# Editing a minibinder against the probable diguanylate cyclase AdrA

The target is the probable diguanylate cyclase AdrA from Bacillota: MAQADFMTGIWNRRHGEKLIEQALRDKVKGMMCIIDCDKFKSINDTYGHAVGDEVIIAIAHTLKNACRKDDIVVRLGGDEFAMFFPDATERQGTVEIFKRIFEKIEIKALGGRKIILSLGACIYDGTGDISYDTLYSKADAAMYRSKKQQGFCATVHGAADEVFIP

The starting binder is: MRYFVAKDKDGNEIAFRAEPLPTGGIEVVGIDFNMFIQDAEDIEDLKQYFPTMREITEEEYEELKRKLEEAKQ

The predicted pose of the binder on its target:
């Protein structure tokens, strides 16, 4: 009960953060993602908070469907979400995850208005100690870069030439 | 391989390579970031995201990369 977000059914902030912290203490390599809904305040202002709640629920459903059994999905509050994908450290695999997260969401009350997500990611390679706060901060900064593009953008922090395909 | 320079939304100069993906979307590979843009299908589509972008040579790209790495210190 105190583990799940009441509105969405995915992990609440406290329990979700605890699960991710444990994975990091166990040195589980993977990808941390922070996701935000673009212009969510405008959706609430235009269509009302009941429609905004429908949007949050639909986003959570899409994110959960992008997850496999061991993946962690968390609502941090409002329209902000976090995810951790164990073992998802390879470029091609991460792009496939992003495509699933960016799957089109349709809500009748929005009259065709798109629900656009911005995503920031940071990969932990499983070596050395890293805190949740550090991994979160890097993923959040990457999300900020994505948000400036305003169109289904995912940015991976610190990615280098060595991970691209020529 | 095609290389580009542009100003980002904050006015900072960035340099990158761009790779359209067979499965859709385009990957923008910068010196210290990798960005996936789902609704971009080819290089021309990137101009709406990086309106100041211009193509540069590999030599120009490597020089900008070196300068950026020195500035990070």
């Amino acid at each position: 009960m105190a583990q799940a977000d009441f509105m969405t059914g995915i992990w609440n902030r406290r329990h979700g953060e605890k699960l991710i912290e444990q994975a990091l203490r166990d040195k589980v390599k993977g990808m941390m993602c922070i996701i935000d809904c673009d212009k969510f305040k405008s959706i609430n202002d235009t269509y009302g908070h009941a429609v905004g709640d429908e949007v949050i629920i639909a986003i959570a459903h899409t994110l959960k469907n992008a997850c496999r059994k061991d993946d962690i999905v968390v609502r941090l509050g409002g329209d902000e979400f976090a995810m951790f994908f164990p073992d998802a450290t390879e470029r091609q695999g991460t792009v496939e995850i992003f495509k699933r997260i960016f799957e089109k969401i349709e809500i009748k009350a929005l009259g065709g208005r798109k629900i656009i997500l911005s995503l920031g990611a940071c990969i932990y390679d499983g070596t050395g100690d890293i805190s949740y706060d550090t991994l979160y901060s890097k993923a959040d900064a990457a999300m900020y870069r994505s948000k400036k593009q305003q169109g289904f953008c995912a940015t991976v922090h610190g990615a280098a030439d060595e991970v691209f395909i020529p | 391989m095609r290389y580009f320079v542009a100003k980002d939304k904050d006015g900072n100069e960035i340099a990158f390579r761009a790779e359209p993906l067979p499965t859709g979307g385009i990957e923008v590979v910068g010196i210290d970031f990798n960005m996936f843009i789902q609704d971009a299908e080819d290089i021309e589509d990137l101009k709406q995201y990086f309106p100041t972008m211009r193509e540069i040579t590999e030599e120009e790209y490597e020089e900008l990369k070196r300068k950026l790495e020195e500035a990070k210190q």

All structures and binding outcomes here are computed predictions, and none has been measured.

## Design 1

True or false: N34D with D39E strengthens predicted binding to the target.

False; predicted binding gets weaker. In the parent, the starting binder, N34 sits on strand 4 and forms a backbone hydrogen bond with target V156, while loop residue D39 only grazes target K114 and F152. The variant cannot be placed reliably. Aspartate is a poor strand former, so D34 may undermine the pairing, though either edit could be responsible.

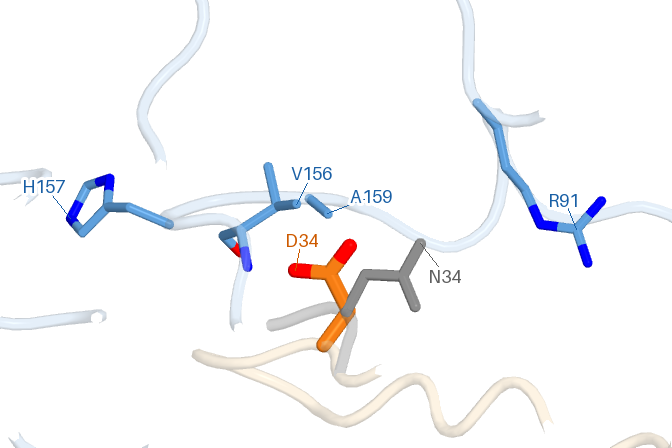
N34D overlaid on the parent's pose near target R91, V156 and H157, with the old side chain gray, the new one orange and target residues blue. Here and below, any dashes link polar atoms that lie close in one sampled model; the discussion ignores those that don't recur across predictions.

## Design 2

Should I prioritize T23W, N34D and F36Y when choosing which binders to make?

No, deprioritize them; expected binding falls. The parent's loop residue T23 hydrogen-bonds through its backbone to target K99, and F36 on strand 4 rests against target V95, F98, K99 and F102. No clear binding mode emerges for the variant. A tyrosine hydroxyl may be unwelcome in that largely nonpolar patch, and D34 is again a suspect.

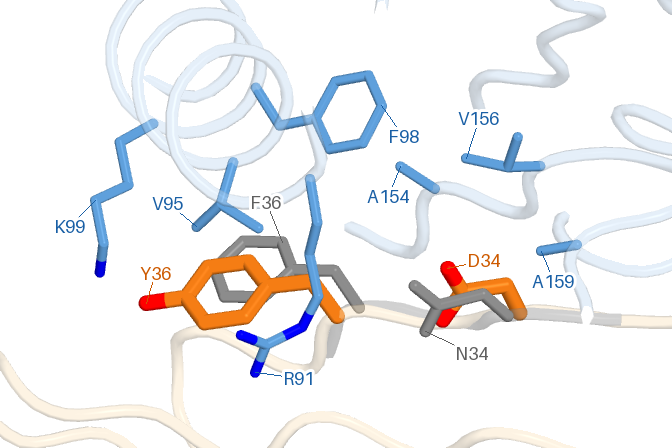
F36Y and N34D overlaid on the parent's pose near target V95, F98 and V156.

## Design 3

Does the variant with D10V and F36L hold on to the target more tightly?

Seemingly not; its modelled grip loosens, and its position becomes uncertain. Valine cannot keep the salt bridge between binder loop residue D10 and target K148. Leucine offers less surface than binder F36 to target F98 and F102. Either loss could matter.

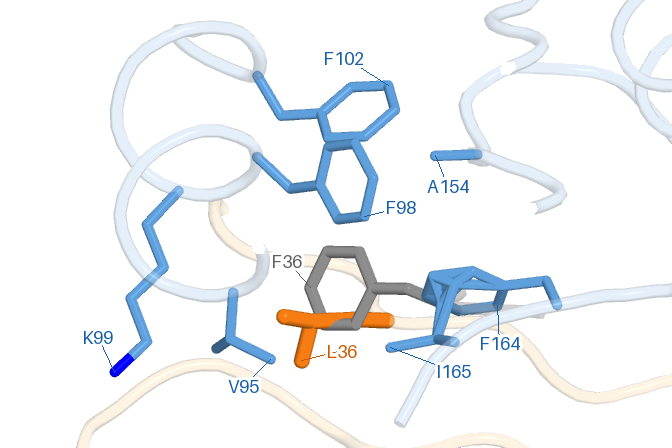
F36L beside target V95, F98, K99 and F102.

## Design 4

Is the variant with E19R and Q38L predicted to bind the target more strongly?

Yes, it is predicted to bind far more strongly. Binder loop residue Q38 touches target F102 and hydrogen-bonds to its backbone. L38 gives up that bond but nestles against target F98, K99 and F102, keeping the backbone pairing with target F152. The binder shifts, and its F36 leaves target K99 and F102.

On strand 2, E19R trades a salt bridge with target R91 for two positive charges close together. That looks unfavorable, so leucine's nonpolar packing is the likelier benefit, although the edits are not separated. Both carry forward in the new parent.

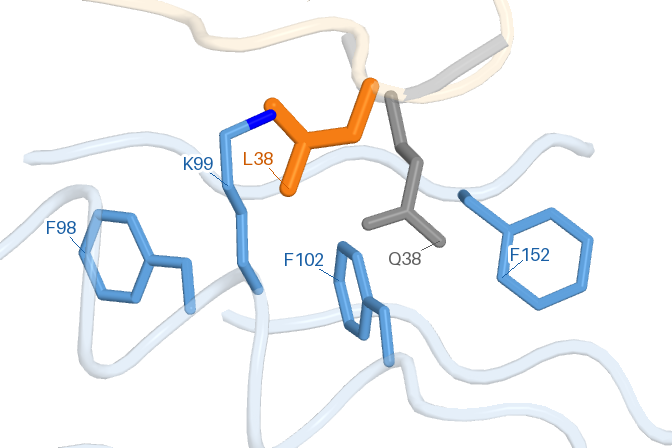
Q38L among target F98, K99, F102 and F152.

## Design 5

Is F33Y with F36Y and D45E a gain-of-affinity combination?

No, it sharply reduces predicted affinity. On the parent's strand 4, F33 lies against target R145 and T155, and F36 against target V95, F98 and F164. Binder D45, on helix 1, makes no lasting contact. The variant finds no dependable placement, perhaps because burying the new hydroxyls is costly.

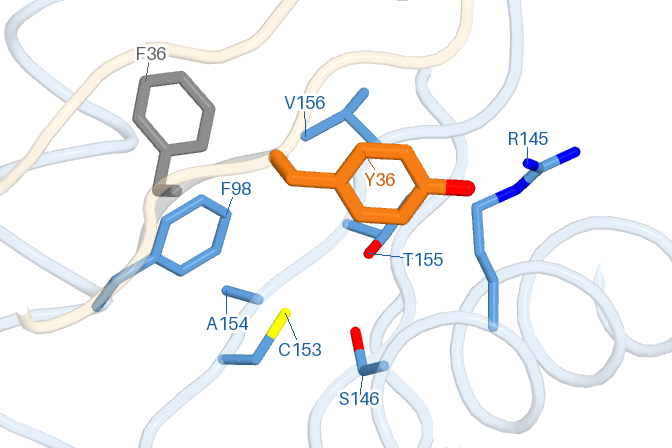
F36Y overlaid on the parent's pose near target F98, R145 and A154.

## Design 6

True or false: combining R19E, M35R and Y49F strengthens predicted binding.

False; predicted binding is essentially unchanged, and the parent stays. Binder E19 removes the like-charge pairing with target R91 without regaining the salt bridge. On strand 4, R35 keeps methionine's contacts with target Q149 and C153 but loses target R145. As the binder shifts, position 49 on its first helix goes from brushing target Q149 to resting on target R91 and V95. New polar contacts with target K99 and R145 may offset the losses.

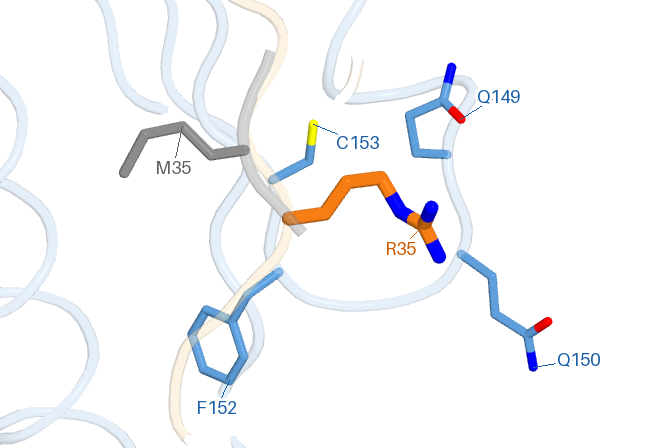
M35R near target Q149 and C153, with the parent overlaid on the variant's pose.

## Design 7

Should I prioritize N34D with F36R?

No, deprioritize the pair; computed binding falls steeply, and the modelled complex is unreliable. The parent's N34 touches target A160 and F164 besides pairing with target V156, while its F36 covers target V95, F98 and F164. Both edits bring charge to a nonpolar surface, which probably cannot repay the cost of stripping away water.

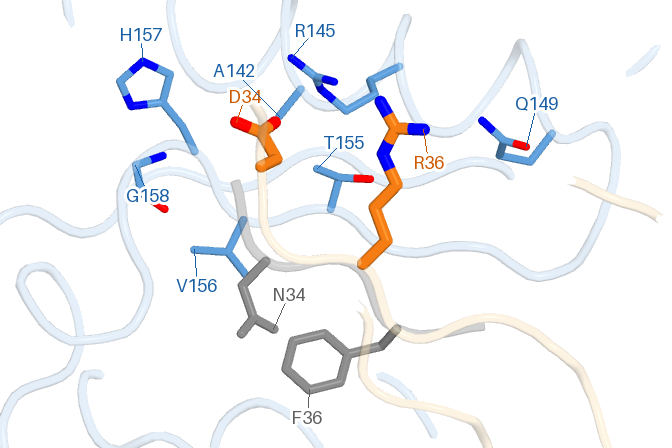
N34D and F36R overlaid on the parent's pose near target R145, T155 and V156.

## Design 8

Does the variant with F33I and I37A hold on more tightly?

Seemingly not; its predicted grip is much looser, with no settled orientation. Both edits shrink side chains on strand 4. The parent's F33 presents a flat ring to target R145 and T155, whereas its I37 only skims target F152 and C153. Losing the ring may matter more, but alanine also favors a strand less than isoleucine does.

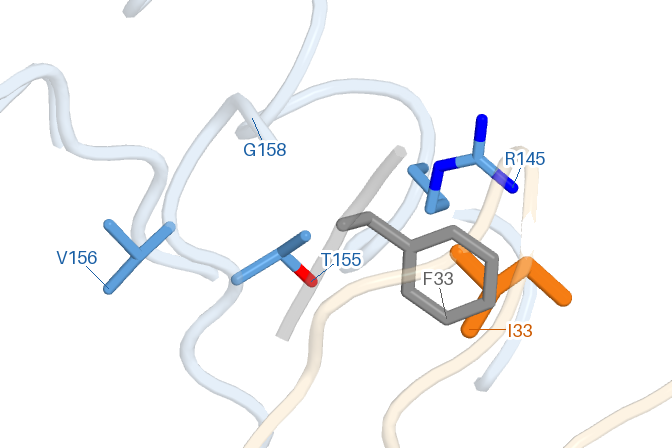
F33I overlaid on the parent's pose near target R145, T155 and G158.

## Design 9

Is the variant with A18S and M35G predicted to bind more strongly?

No, it is predicted to bind far more weakly. Binder A18, on strand 2, has no regular partner on the target, but binder M35 reaches target R145, Q149 and C153. Glycine removes that side chain and makes the backbone more flexible, which could explain why the variant has no well-defined fit.

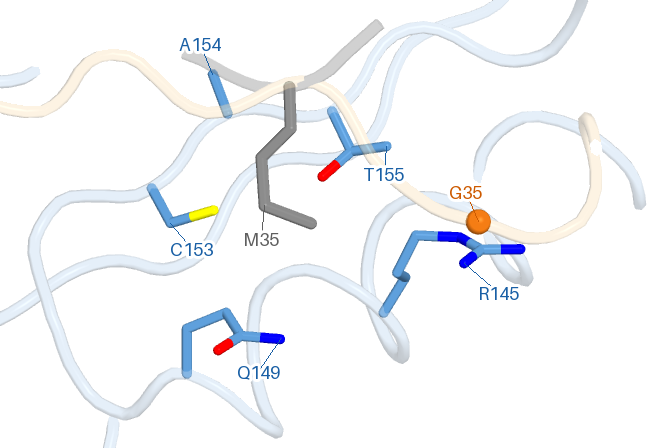
M35G overlaid on the parent's pose near target R145, Q149 and C153.

## Design 10

Is M35W with F36L a gain-of-affinity pair?

No, expected affinity drops greatly, and the variant's contacts cannot be trusted. A rigid tryptophan may fit poorly where the binder's flexible M35 lies along target R145, Q149 and C153. Leucine may also underfill the space by target V95, F98 and F164, in keeping with design 3.

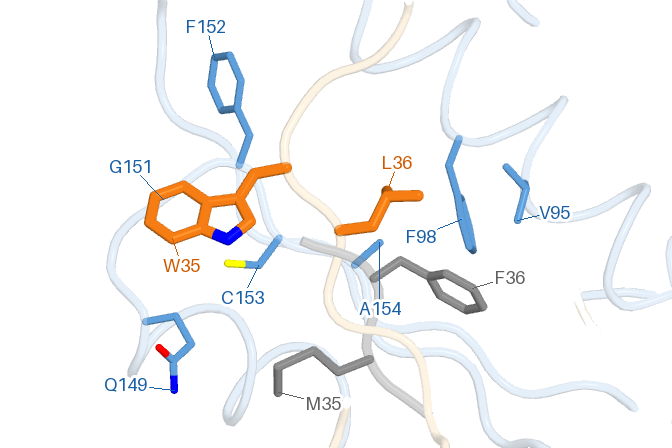
F36L and M35W beside target V95, F98, Q149 and C153.

## Design 11

True or false: G24Q with N34W strengthens predicted binding.

True, predicted binding improves. Binder W34 keeps the backbone bond to target V156 and lays its ring against target R91, V156 and A160. In the loop, G24Q exchanges a backbone hydrogen bond to target K99 for contact with target F102. The binder shifts, its P22 takes over the bond to target K99, and its E27 and I37 meet target R91 and C153, respectively. Broader packing plausibly explains the gain, and both edits enter the new parent.

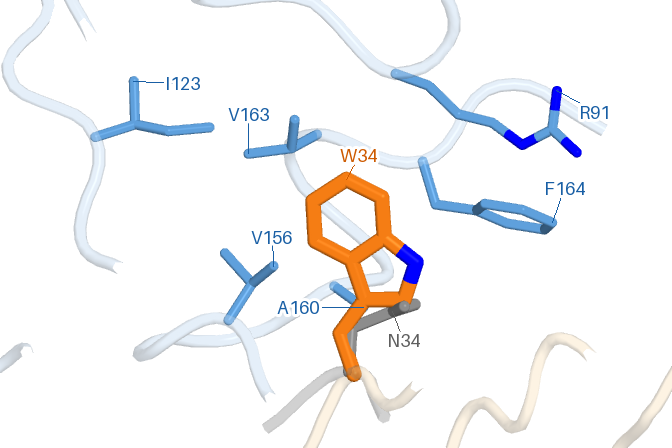
N34W among target R91, V156, A160 and F164.

## Design 12

Should I prioritize T23S with K47P when choosing what to make?

No; predicted binding falls a long way. The binder adopts a different pose, in which its loop residue 23 hydrogen-bonds to target R145 instead of target K99. Binder position 47, on helix 1, has no stable target contact before or after. Proline could disturb that helix, or serine could loosen the loop, but the contacts do not settle the cause.

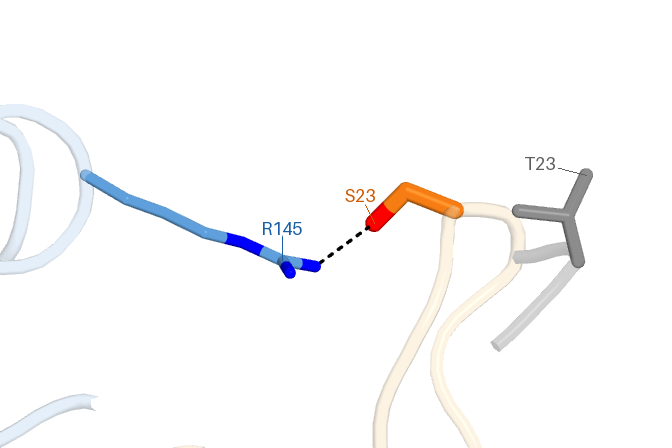
T23S near target R145, with the parent overlaid on the variant's pose.

## Design 13

Does the variant with W34N and F36Y hold on more tightly?

Seemingly not; its computed grip weakens greatly, leaving no convincing arrangement. W34N removes the large ring that covers target R91, V156 and A160, while F36Y adds a hydroxyl where the parent meets target V95 and F98. Making these neighbors on one face of the strand more polar probably erodes its packing.

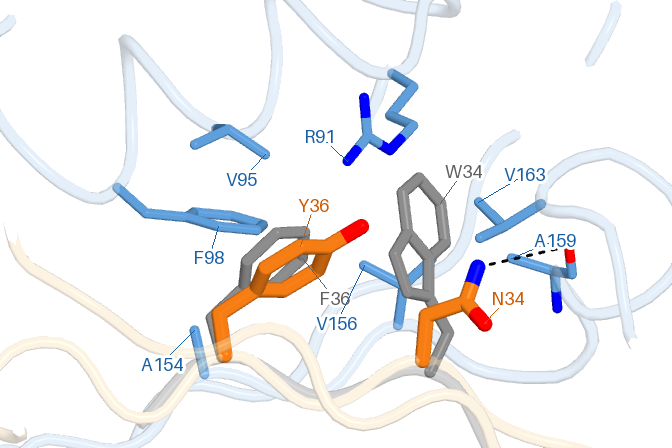
F36Y and W34N beside target R91, V95, F98 and V156.

## Design 14

Is the variant with R17A, D32S and L38Y predicted to bind more strongly?

No, the prediction is weaker binding. Two salt bridges disappear: binder R17 on strand 2 with target D161, and binder loop residue D32 with target R145. Binder Y38 reaches target E103 and hydrogen-bonds to target E106, but lacks leucine's contact with target F98. The binder's L21, P22 and Q24 also let go of target V95, K99 and F102. Gains elsewhere, including backbone bonds from binder S32 and F33 to target G158, apparently fail to compensate.

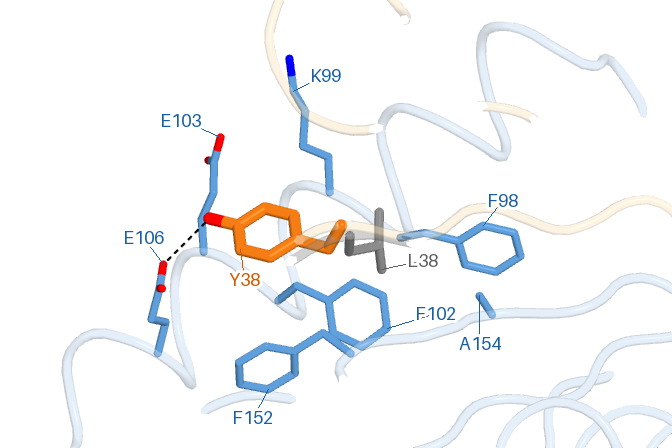
L38Y among target F98, F102, E103, E106 and F152.

## Design 15

Is K9E with K47P and L68Q a gain-of-affinity combination?

No, predicted affinity is about the same, so the parent is kept. Binder loop residue 9 only brushes target K148, whether it is lysine or glutamate. The binder's helical positions 47 and 68 make no consistent target contact. Binder D39 gains target G151, while binder M35 and Y49 lose target C153 and Q149, respectively. Since K47P is tolerated here, T23S becomes the stronger suspect in design 12.

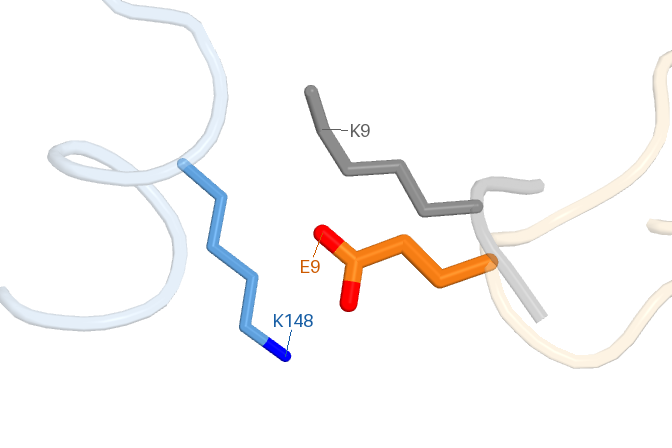
K9E beside target K148.

## Design 16

True or false: Q24G with W34D strengthens predicted binding.

False; predicted binding gets much weaker, and the binder's placement is unresolved. Glycine removes the binder side chain that meets target F102, and aspartate replaces the ring lying on target R91, V156 and A160. The target's positive R91 might seem to invite an acid, yet the results suggest that strand preference and nonpolar surface matter more here.

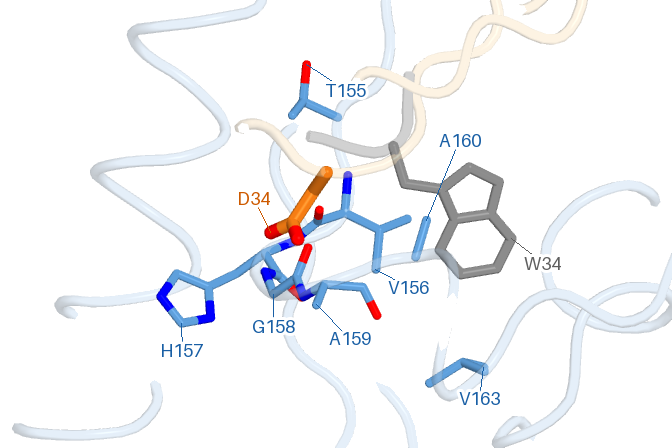
W34D overlaid on the parent's pose near target V156, A160 and V163.

## Design 17

Should I prioritize K9E, F16M and K47P together?

Yes, prioritize them; expected binding rises, and this becomes the parent. Binder E9 now forms a salt bridge with target K148, which the like-charged lysine only grazed. Binder I31 and F33 gain backbone bonds to target A160 and G158, respectively, although the salt bridge from binder R17 to target D161 and some packing on target R91 and V95 are lost.

Binder positions 16, on strand 2, and 47 have no steady partner before or after. Design 15 shares K9E and K47P without improving, so M16 may help indirectly, or L68Q may have masked a benefit there.

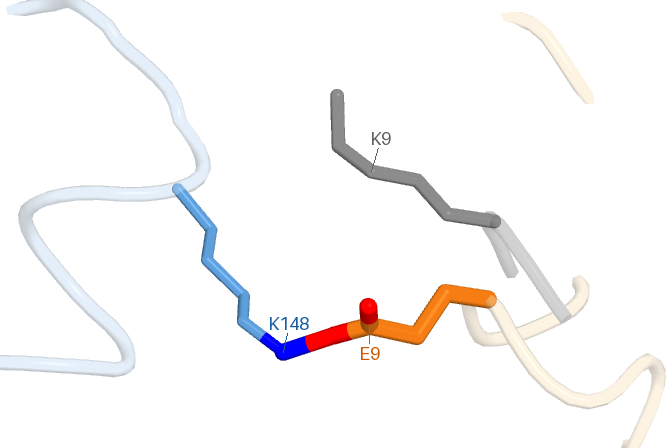
K9E shown with target K148.

## Design 18

Does the variant with L21R, M35V and F36K hold on more tightly?

Seemingly not; its modelled grip is far looser, with no reliable pose. The parent's loop residue L21 leans on target K99, which could repel an arginine. Valine is probably too short to follow binder M35 to target R145 and Q149, and lysine puts a charge where binder F36 meets target V95, F98 and F164.

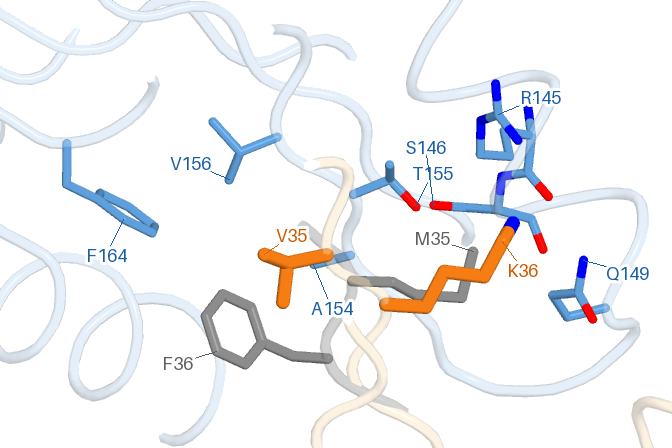
F36K and M35V overlaid on the parent's pose near target R145, Q149 and F164.

## What does this target want from a binder?

Design 17 is the best overall and is predicted to bind far better than the start. It carries K9E, F16M, E19R, G24Q, N34W, Q38L and K47P.

Its sequence is: MRYFVAKDEDGNEIAMRARPLPTQGIEVVGIDFWMFILDAEDIEDLPQYFPTMREITEEEYEELKRKLEEAKQ

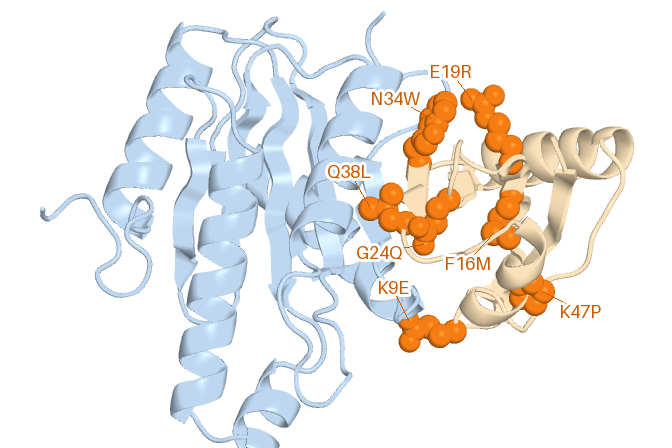
The final complex, with the target pale blue, the binder pale orange and side chains that differ from the start as orange spheres.

The predictions favor a binder whose residues 31 to 38 pair, backbone to backbone, with target F152, A154, V156, G158 and A160. On one face they favor large nonpolar side chains: tryptophan at 34 against target A160, V163 and F164, phenylalanine at 36 against target V95, F98 and F164, and leucine at 38 against target F98, F102 and F152. On the other they favor phenylalanine at 33 by target R145 and a long, flexible residue at 35 by target Q149. Around this core, binder acids E9, E27 and D32 pair with target K148, R91 and R145, respectively, and the binder loop spanning 21 to 24 meets target K99 and F102.

The predictions argue against aspartate at binder position 34, short or bulky residues at 35, and the replacements tried for binder F33 and F36, even the similar tyrosine. Because every design combines edits, these preferences for single positions remain inferences.